Scientist: The surface this binder covers on phospholipase A2 group IIE from Colubroidea spans helices and loops, mixing hydrophobic side chains with polar and charged ones. Our minibinder has 84 residues and meets it with two helices.

The target sequence is: DRTPHVLVFASANLIQFGRIIEHLTGKHAFIYNGYGCYCGWGGSRQPVDATDWCCQAHDCCYQALSLRHCKPKVEKYFYSLGKDTVTCGGETECRRQTCECDKAAALCFRRSVFQDRFICYPNLLCQGPTPPCQDSYPLRKRR

The starting binder is: GLEQAVKDYKKFMKGIVNLWHKAFQKMLRKDAEILANAGKMSPEEVKEKIEAILNEFLEELARLEIRFFKESKPYLARIKKAMQ

Computed backbone of the complex, before any changes:
Amino acid sequence: DRTPHVLVFASANLIQFGRIIEHLTGKHAFIYNGYGCYCGWGGSRQPVDATDWCCQAHDCCYQALSLRHCKPKVEKYFYSLGKDTVTCGGETECRRQTCECDKAAALCFRRSVFQDRFICYPNLLCQGPTPPCQDSYPLRKRR
Amino acid sequence: GLEQAVKDYKKFMKGIVNLWHKAFQKMLRKDAEILANAGKMSPEEVKEKIEAILNEFLEELARLEIRFFKESKPYLARIKKAMQ
């Protein structure tokens, strides 16, 4: 019954993540807030589509950083914007990796279909089992 | 029924999201004005003004979150009832 925290994107990193999203996708970052089952509200159940899976993966990316004692919601990182790319930086590994989480999500959004029917999706309609983060992590490349 | 309850929730949510977007755009405009006049200010003065603008934005977003939490409840109750 608790609403997801909108302020998760209202912290200092909302500006940096939002600019990366807008640069790489061409869409206003806030259109993703409330999309599907995982974008902007925390999440449970099955993501509804590829875009929603981007948000599930982003949540898992931040969770992994939190387990390493980073604070991704407040990590201020450096980044530079190229024509079709983002280059991440930061004075600490936590800051740099937070940027990599945000970059990966924005690239995921760019390659994924955006479906209007999932904008502002009521999470009561989400169904199916909740995937754990380890199931969403791709196999290591060496294997 | 369920379709109308979901439509009403989406309309409410789009209103909240638009207010978030407006707050963000207001912050960007104020930041741009400070930066356009940066040559007339010390670096410390620029930093102070940018921080004040960020704090105003975060306060506005906190108020929108409280409003969303309070005002979404009847819409979610309608959806829950329609799902029965």

Where do they touch?

Colleague: The binder's first helix runs across the target's Pro122, Cys120, Trp41, Phe30 and Ile15, while the end of its second helix covers the target's Leu124 and Leu125. Every structure and outcome we discuss is a computed prediction, with no experiment behind it. Each mutant carries substitutions in the binder and is compared with the incumbent, the best design so far, from which it is made.

Scientist: What does Trp20Met do?

Colleague: It is predicted to stabilize the complex and becomes the incumbent. On the first helix, tryptophan lies against the target's Phe30, Asn33 and Trp41, whereas methionine keeps only Phe30. That smaller footprint does not explain the gain.

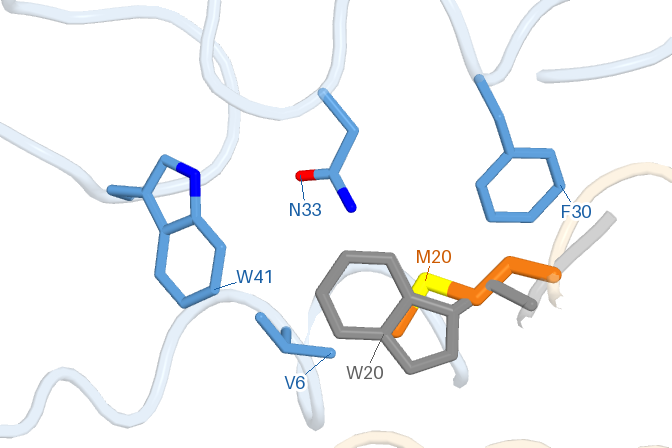
Binder substitution Trp20Met, with the old side chain in gray, the new one in orange, and the target's Phe30, Asn33 and Trp41 in blue. Only one of the repeated predictions is pictured each time, with dashes for its possible hydrogen bonds; the description keeps to bonds found in a majority of the models.

Scientist: And Met20Val + Glu65Gln + Leu76Gly?

Colleague: That combination is predicted to destabilize the complex severely. In the incumbent, Met20 meets the target's Phe30, and on the second helix Glu65 meets the target's Val6 while Leu76 grazes its Leu124. The mutant cannot be placed reliably on the target. Valine and especially glycine suit helices less well, which may contribute, but no single substitution can be blamed.

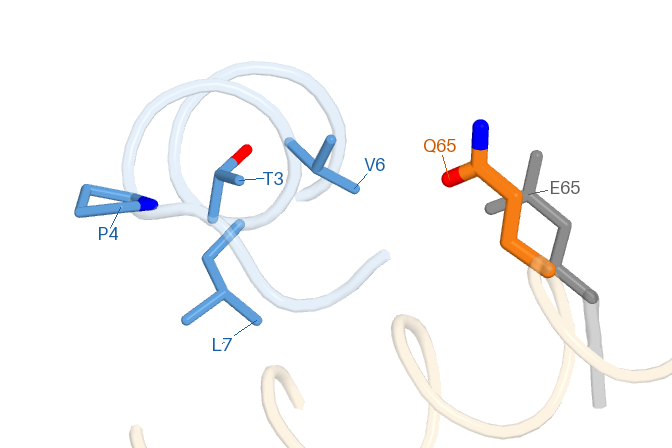
Glu65Gln beside the target's Thr3, Pro4, Val6 and Leu7.

Scientist: How does Val6Met fare?

Colleague: It is predicted to destabilize the complex, so valine stays. Either side chain, early in the first helix, rests on the target's Pro122 and Leu125. The unchanged partners offer no explanation, though compact valine may fit there better than long, flexible methionine.

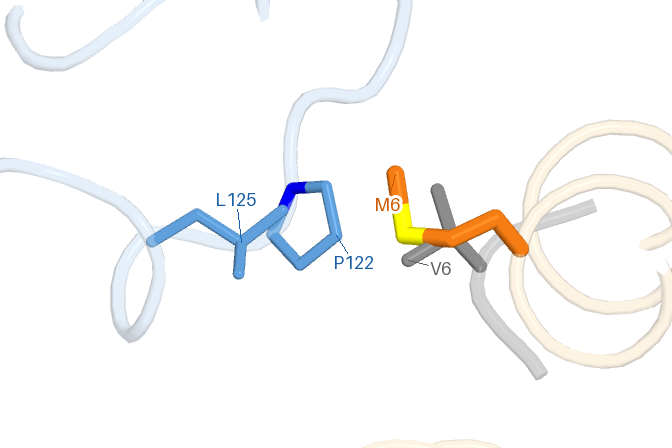
Val6Met with the target's Pro122 and Leu125.

Scientist: What about Tyr9Trp + Met20Phe + Phe69Gln?

Colleague: Together they are predicted to destabilize the complex. Trp9 keeps tyrosine's contact with the target's Pro122 and adds a hydrogen bond to its Cys120 backbone. Phe20 reaches the target's Leu14 as well as Phe30, and the binder's Leu2 picks up the target's Leu125. On the second helix, Gln69 loses phenylalanine's contact with the target's Arg2. Added contacts are no guarantee of improvement, and the three effects cannot be separated.

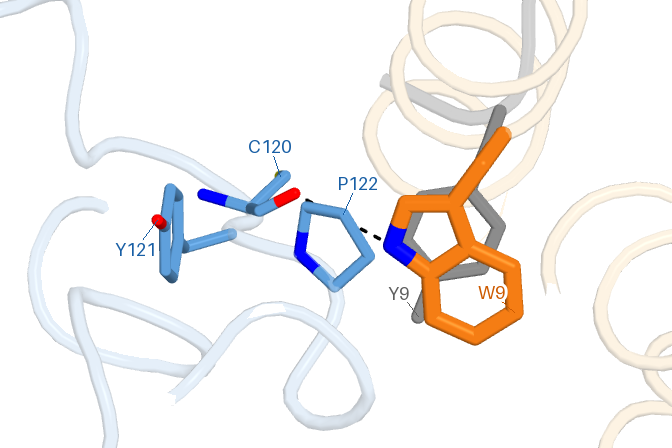
Tyr9Trp alongside the target's Cys120, Tyr121 and Pro122.

Scientist: What happens with Met13Asp?

Colleague: The substitution is predicted to destabilize the complex. Methionine on the first helix spans the target's loop residues Trp41 and Cys120. Aspartate retains only Cys120, which the binder's Lys10 now also touches. A short, charged side chain probably pays a price for shedding water in this spot.

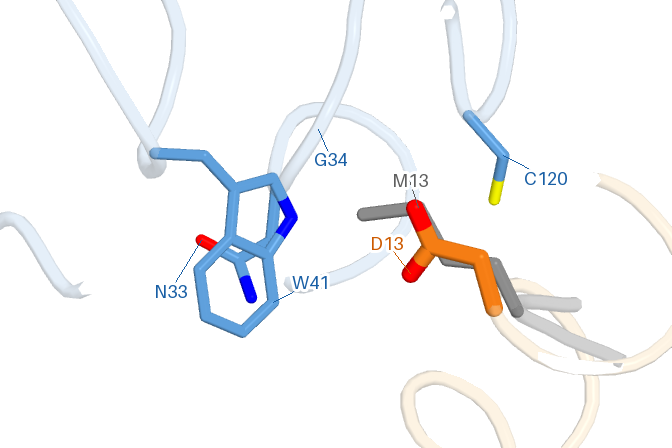
Met13Asp near the target's Asn33, Gly34, Trp41 and Cys120.

Scientist: And Glu65Val?

Colleague: Predicted stability is about the same, so the incumbent stands. Glutamate lies against the target's Val6, while valine only brushes its Leu7. The original contact appears to contribute little.

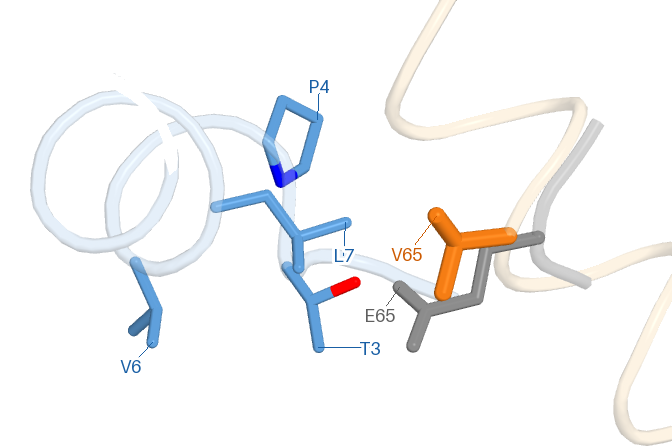
Glu65Val with the target's Thr3, Pro4, Val6 and Leu7.

Scientist: What does Leu61Gln do?

Colleague: It is predicted to leave stability essentially unchanged. This second-helix position trades the target's Phe30 for Leu14, and the binder's Met13 gains the target's Gly34. Those changes may offset one another, and leucine is retained.

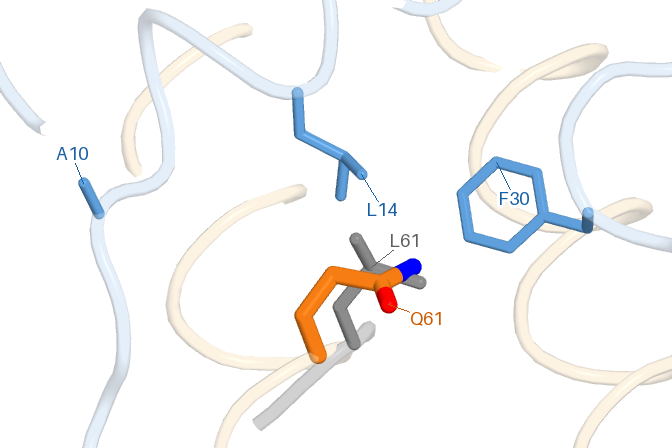
Leu61Gln among the target's Ala10, Leu14 and Phe30.

Scientist: How about Phe69Trp?

Colleague: The prediction is neutral, and phenylalanine stays. It touches the target's Arg2, whereas tryptophan finds no consistent partner, suggesting that the arginine contact is dispensable.

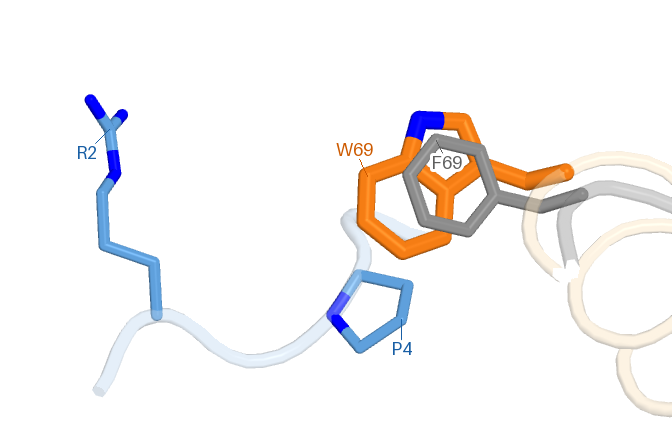
Phe69Trp near the target's Arg2 and Pro4.

Scientist: And Leu76Val?

Colleague: It is predicted neither to stabilize nor to destabilize the complex appreciably, and is not kept. Valine settles against the target's Leu124, which leucine only skims, but the closer hydrophobic contact brings no evident benefit.

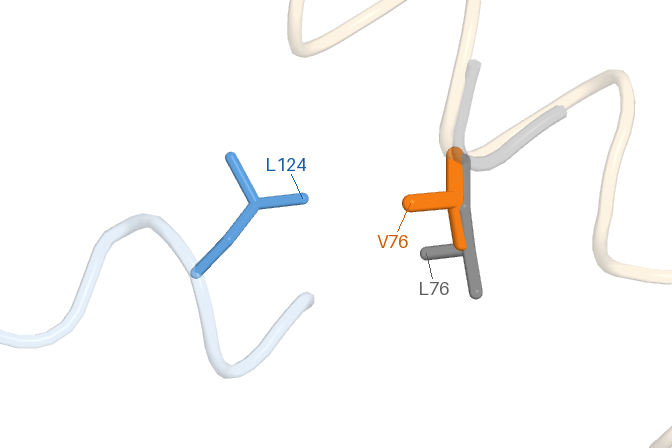
Leu76Val beside the target's Leu124.

Scientist: What comes of Val6Leu + Tyr9Ala + Lys80Glu?

Colleague: They are predicted to destabilize the complex greatly. The incumbent's Val6 and Tyr9 both cover the target's Pro122, with the valine also on its Leu125, while the binder's Lys80 just reaches the target's Leu124. No dependable bound arrangement emerges for the mutant. Removing an aromatic ring from proline is a plausible cause, but the larger residue at position 6 or the charge reversal could also matter.

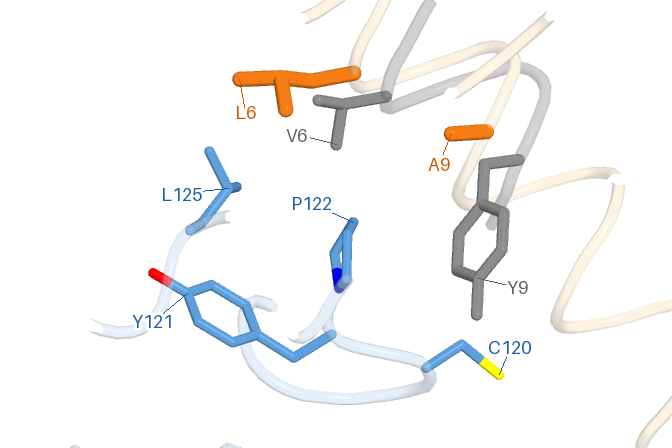
Val6Leu + Tyr9Ala with the target's Cys120, Tyr121, Pro122 and Leu125.

Scientist: What about Lys10Tyr?

Colleague: This alone is predicted to destabilize the complex sharply. From the first helix, lysine donates a hydrogen bond to the backbone of the target's Arg117. With tyrosine, the binder's placement is too uncertain to describe contacts. I infer that the site suits a flexible chain ending in an amine, which a bulky ring cannot imitate.

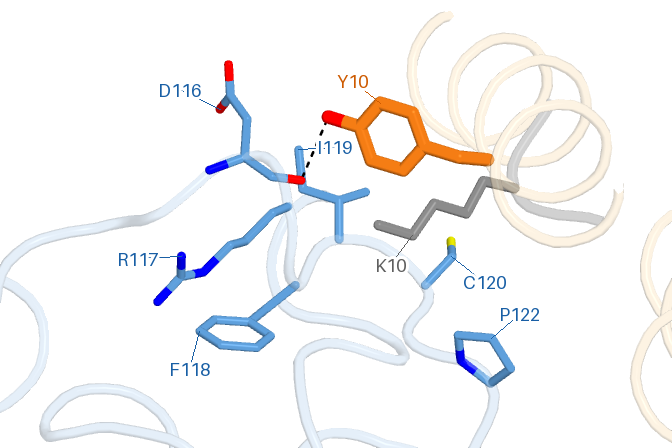
Lys10Tyr beside the target's Asp116, Arg117, Ile119 and Cys120.

Scientist: And Phe57Leu?

Colleague: Stability is predicted to hold about level, so the incumbent remains. Both side chains reach from the second helix to the target's Ile15, where a smaller hydrophobic residue seems sufficient.

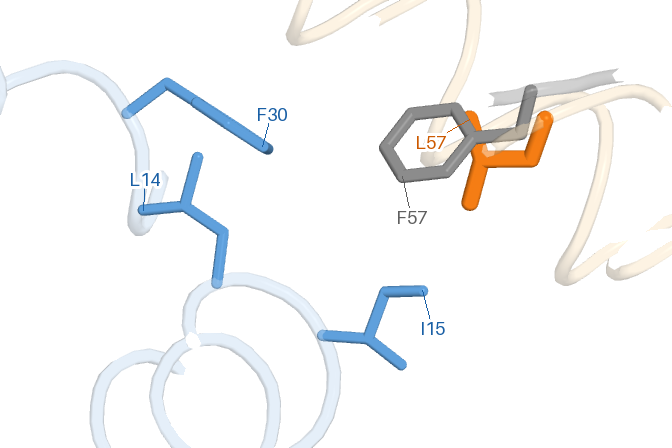
Phe57Leu with the target's Leu14, Ile15 and Phe30.

Scientist: How does Glu65Tyr compare?

Colleague: It makes no clear difference to predicted stability. Tyrosine exchanges the target's Val6 for its Trp41. Aromatic rings can pair well, but with valine also neutral here, the position looks tolerant. Glutamate stays.

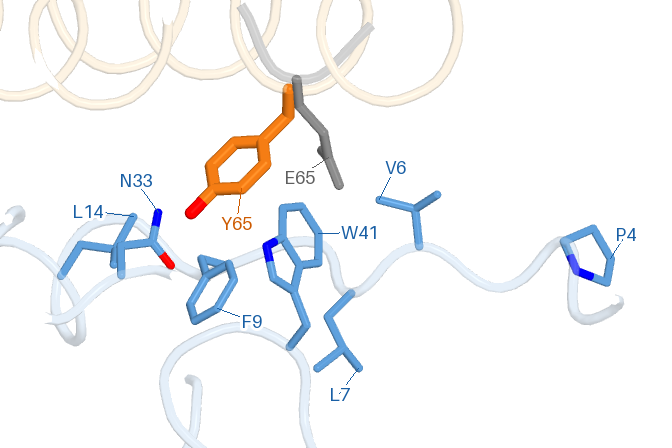
Glu65Tyr among the target's Val6, Leu7, Phe9 and Trp41.

Scientist: What does Met27Phe do?

Colleague: It is predicted to stabilize the complex, and joins Met20 in the new incumbent. Both residues sit on the target's Ile15 from the first helix, but a broad, rigid ring may cover that hydrophobic side chain better. The binder's Phe69 also gains the target's Trp41, so some benefit could be indirect.

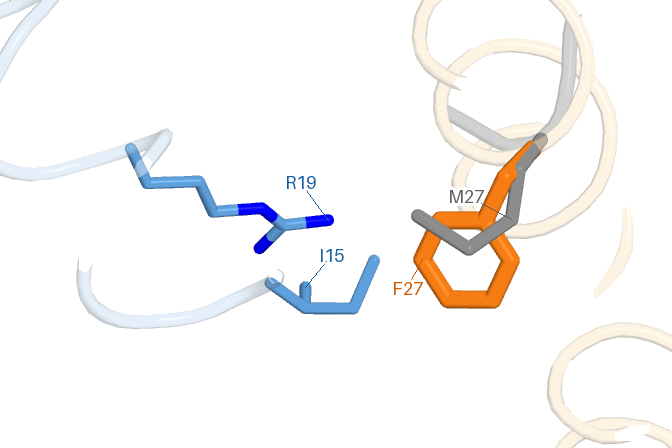
Met27Phe beside the target's Ile15 and Arg19.

Scientist: And Leu61Tyr?

Colleague: Tyrosine is predicted to stabilize the complex and is carried forward. In the incumbent, leucine touches the target's Phe9 and Phe30. Tyrosine lies against the target's Leu14 and Phe30 and hydrogen bonds to its Asn33, while the binder's Phe24 gains the target's Arg19. Since glutamine is neutral here, the advantage probably comes from combining a ring with a well-placed polar tip.

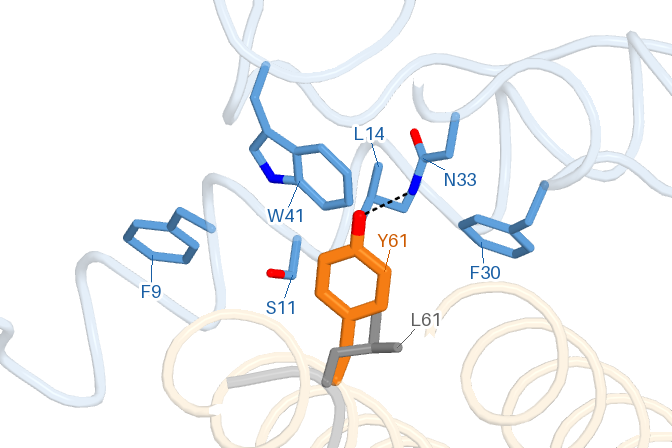
Leu61Tyr with the target's Phe9, Leu14, Phe30 and Asn33.

Scientist: What about Met20Trp + Leu54Glu + Ile66Lys?

Colleague: The set is predicted to stabilize the complex, making this mutant the incumbent. Met20 at this stage touches the target's Phe30 and Trp41, and tryptophan adds Asn33. On the second helix, position 54 leaves the target's Ala12 for Ile15 and forms a salt bridge with the target's Lys76. Neither residue at position 66 has a steady partner. The binder's Phe57 gains the target's Phe30 as the binder's Val17 loses it, and the binder's Leu58 gains the target's Ile15. The salt bridge is an attractive explanation, but this mutant does not isolate it.

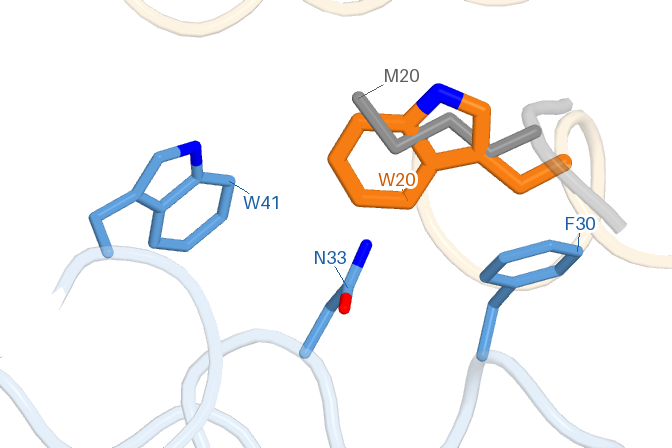
Met20Trp beside the target's Phe30, Asn33 and Trp41.

Scientist: What does Trp20Met do in this background?

Colleague: Predicted stability hardly moves, so tryptophan stays. Methionine keeps the target's Phe30 and Trp41 but loses Asn33, while the binder's Met13 and Val17 pick up the target's Gly34 and Phe30, respectively. The preceding gain therefore probably comes from Leu54Glu, Ile66Lys or both. Methionine's advantage in the starting design seems to depend on the surrounding residues.

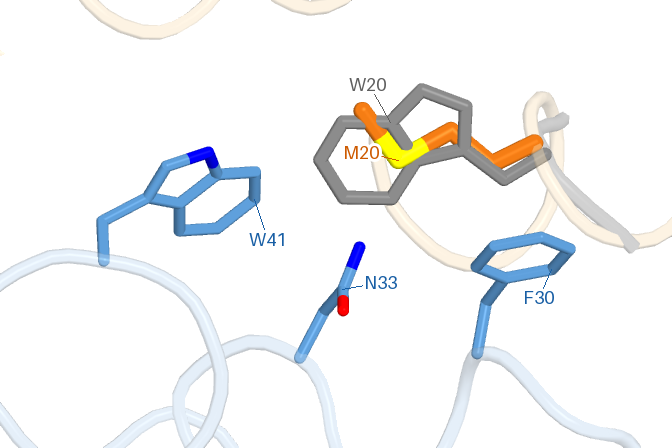
Trp20Met with the target's Phe30, Asn33 and Trp41.

Scientist: And Met13His?

Colleague: The complex is predicted to be about as stable as before, and methionine is retained. Histidine gives up the target's Trp41, keeps Cys120, and adds Gly34 and a hydrogen bond to the Asn33 backbone. The binder's Lys10 loses the target's Cys120, and the binder's His21 loses a hydrogen bond to the target's His28. Gains and losses may cancel. Since histidine also lacks the Trp41 contact, aspartate's penalty may reflect its charge or its lack of a compensating bond.

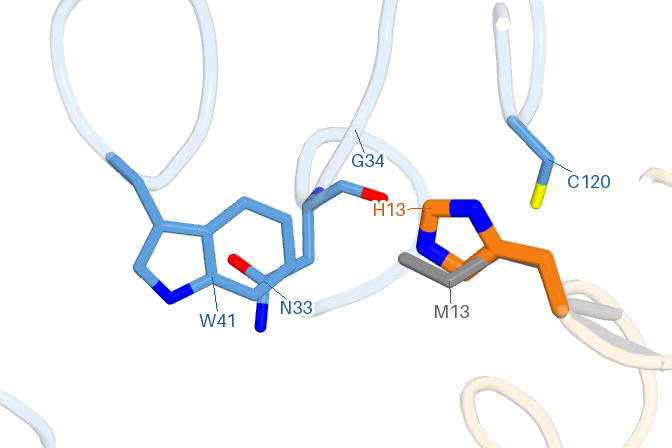
Met13His near the target's Asn33, Gly34, Trp41 and Cys120.

Scientist: Which design is best overall?

Colleague: The incumbent, which differs from the start by Met27Phe + Leu54Glu + Leu61Tyr + Ile66Lys. It is predicted to form a far more stable complex than the starting binder, with a confidently modelled interface.

Its sequence is: GLEQAVKDYKKFMKGIVNLWHKAFQKFLRKDAEILANAGKMSPEEVKEKIEAIENEFLEEYARLEKRFFKESKPYLARIKKAMQ

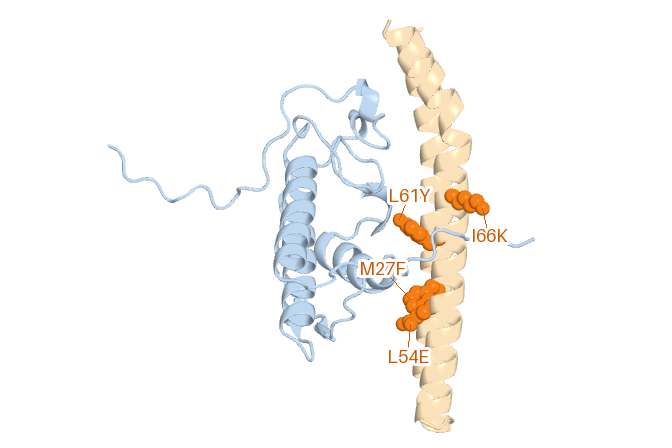
The whole final complex, with the target in pale blue, the binder in pale orange, and the side chains that differ from the start as orange spheres.

Scientist: So what does this target want from a binder?

Colleague: The predictions favor hydrophobic coverage of the target's Leu14, Ile15, Phe30 and Trp41, supported by specific polar contacts. In the binder, that means phenylalanine at 27, tyrosine at 61 reaching the target's Asn33, and tryptophan or methionine at 20. Glutamate at 54, opposite the target's Lys76, is favored too, although its evidence is shared with lysine at 66.

Along the target's stretch from Arg117 to Leu125, they favor the binder's Lys10 for its backbone hydrogen bond, compact Val6, methionine or histidine at 13, and probably Tyr9. Binder positions 57, 65, 69 and 76 tolerate the single substitutions discussed without benefiting from them.

The predictions argue against tyrosine at 10, aspartate at 13 and methionine at 6. Alanine at 9, valine at 20 and glycine at 76 also deserve caution, though each appears only within a combination predicted to destabilize the complex severely.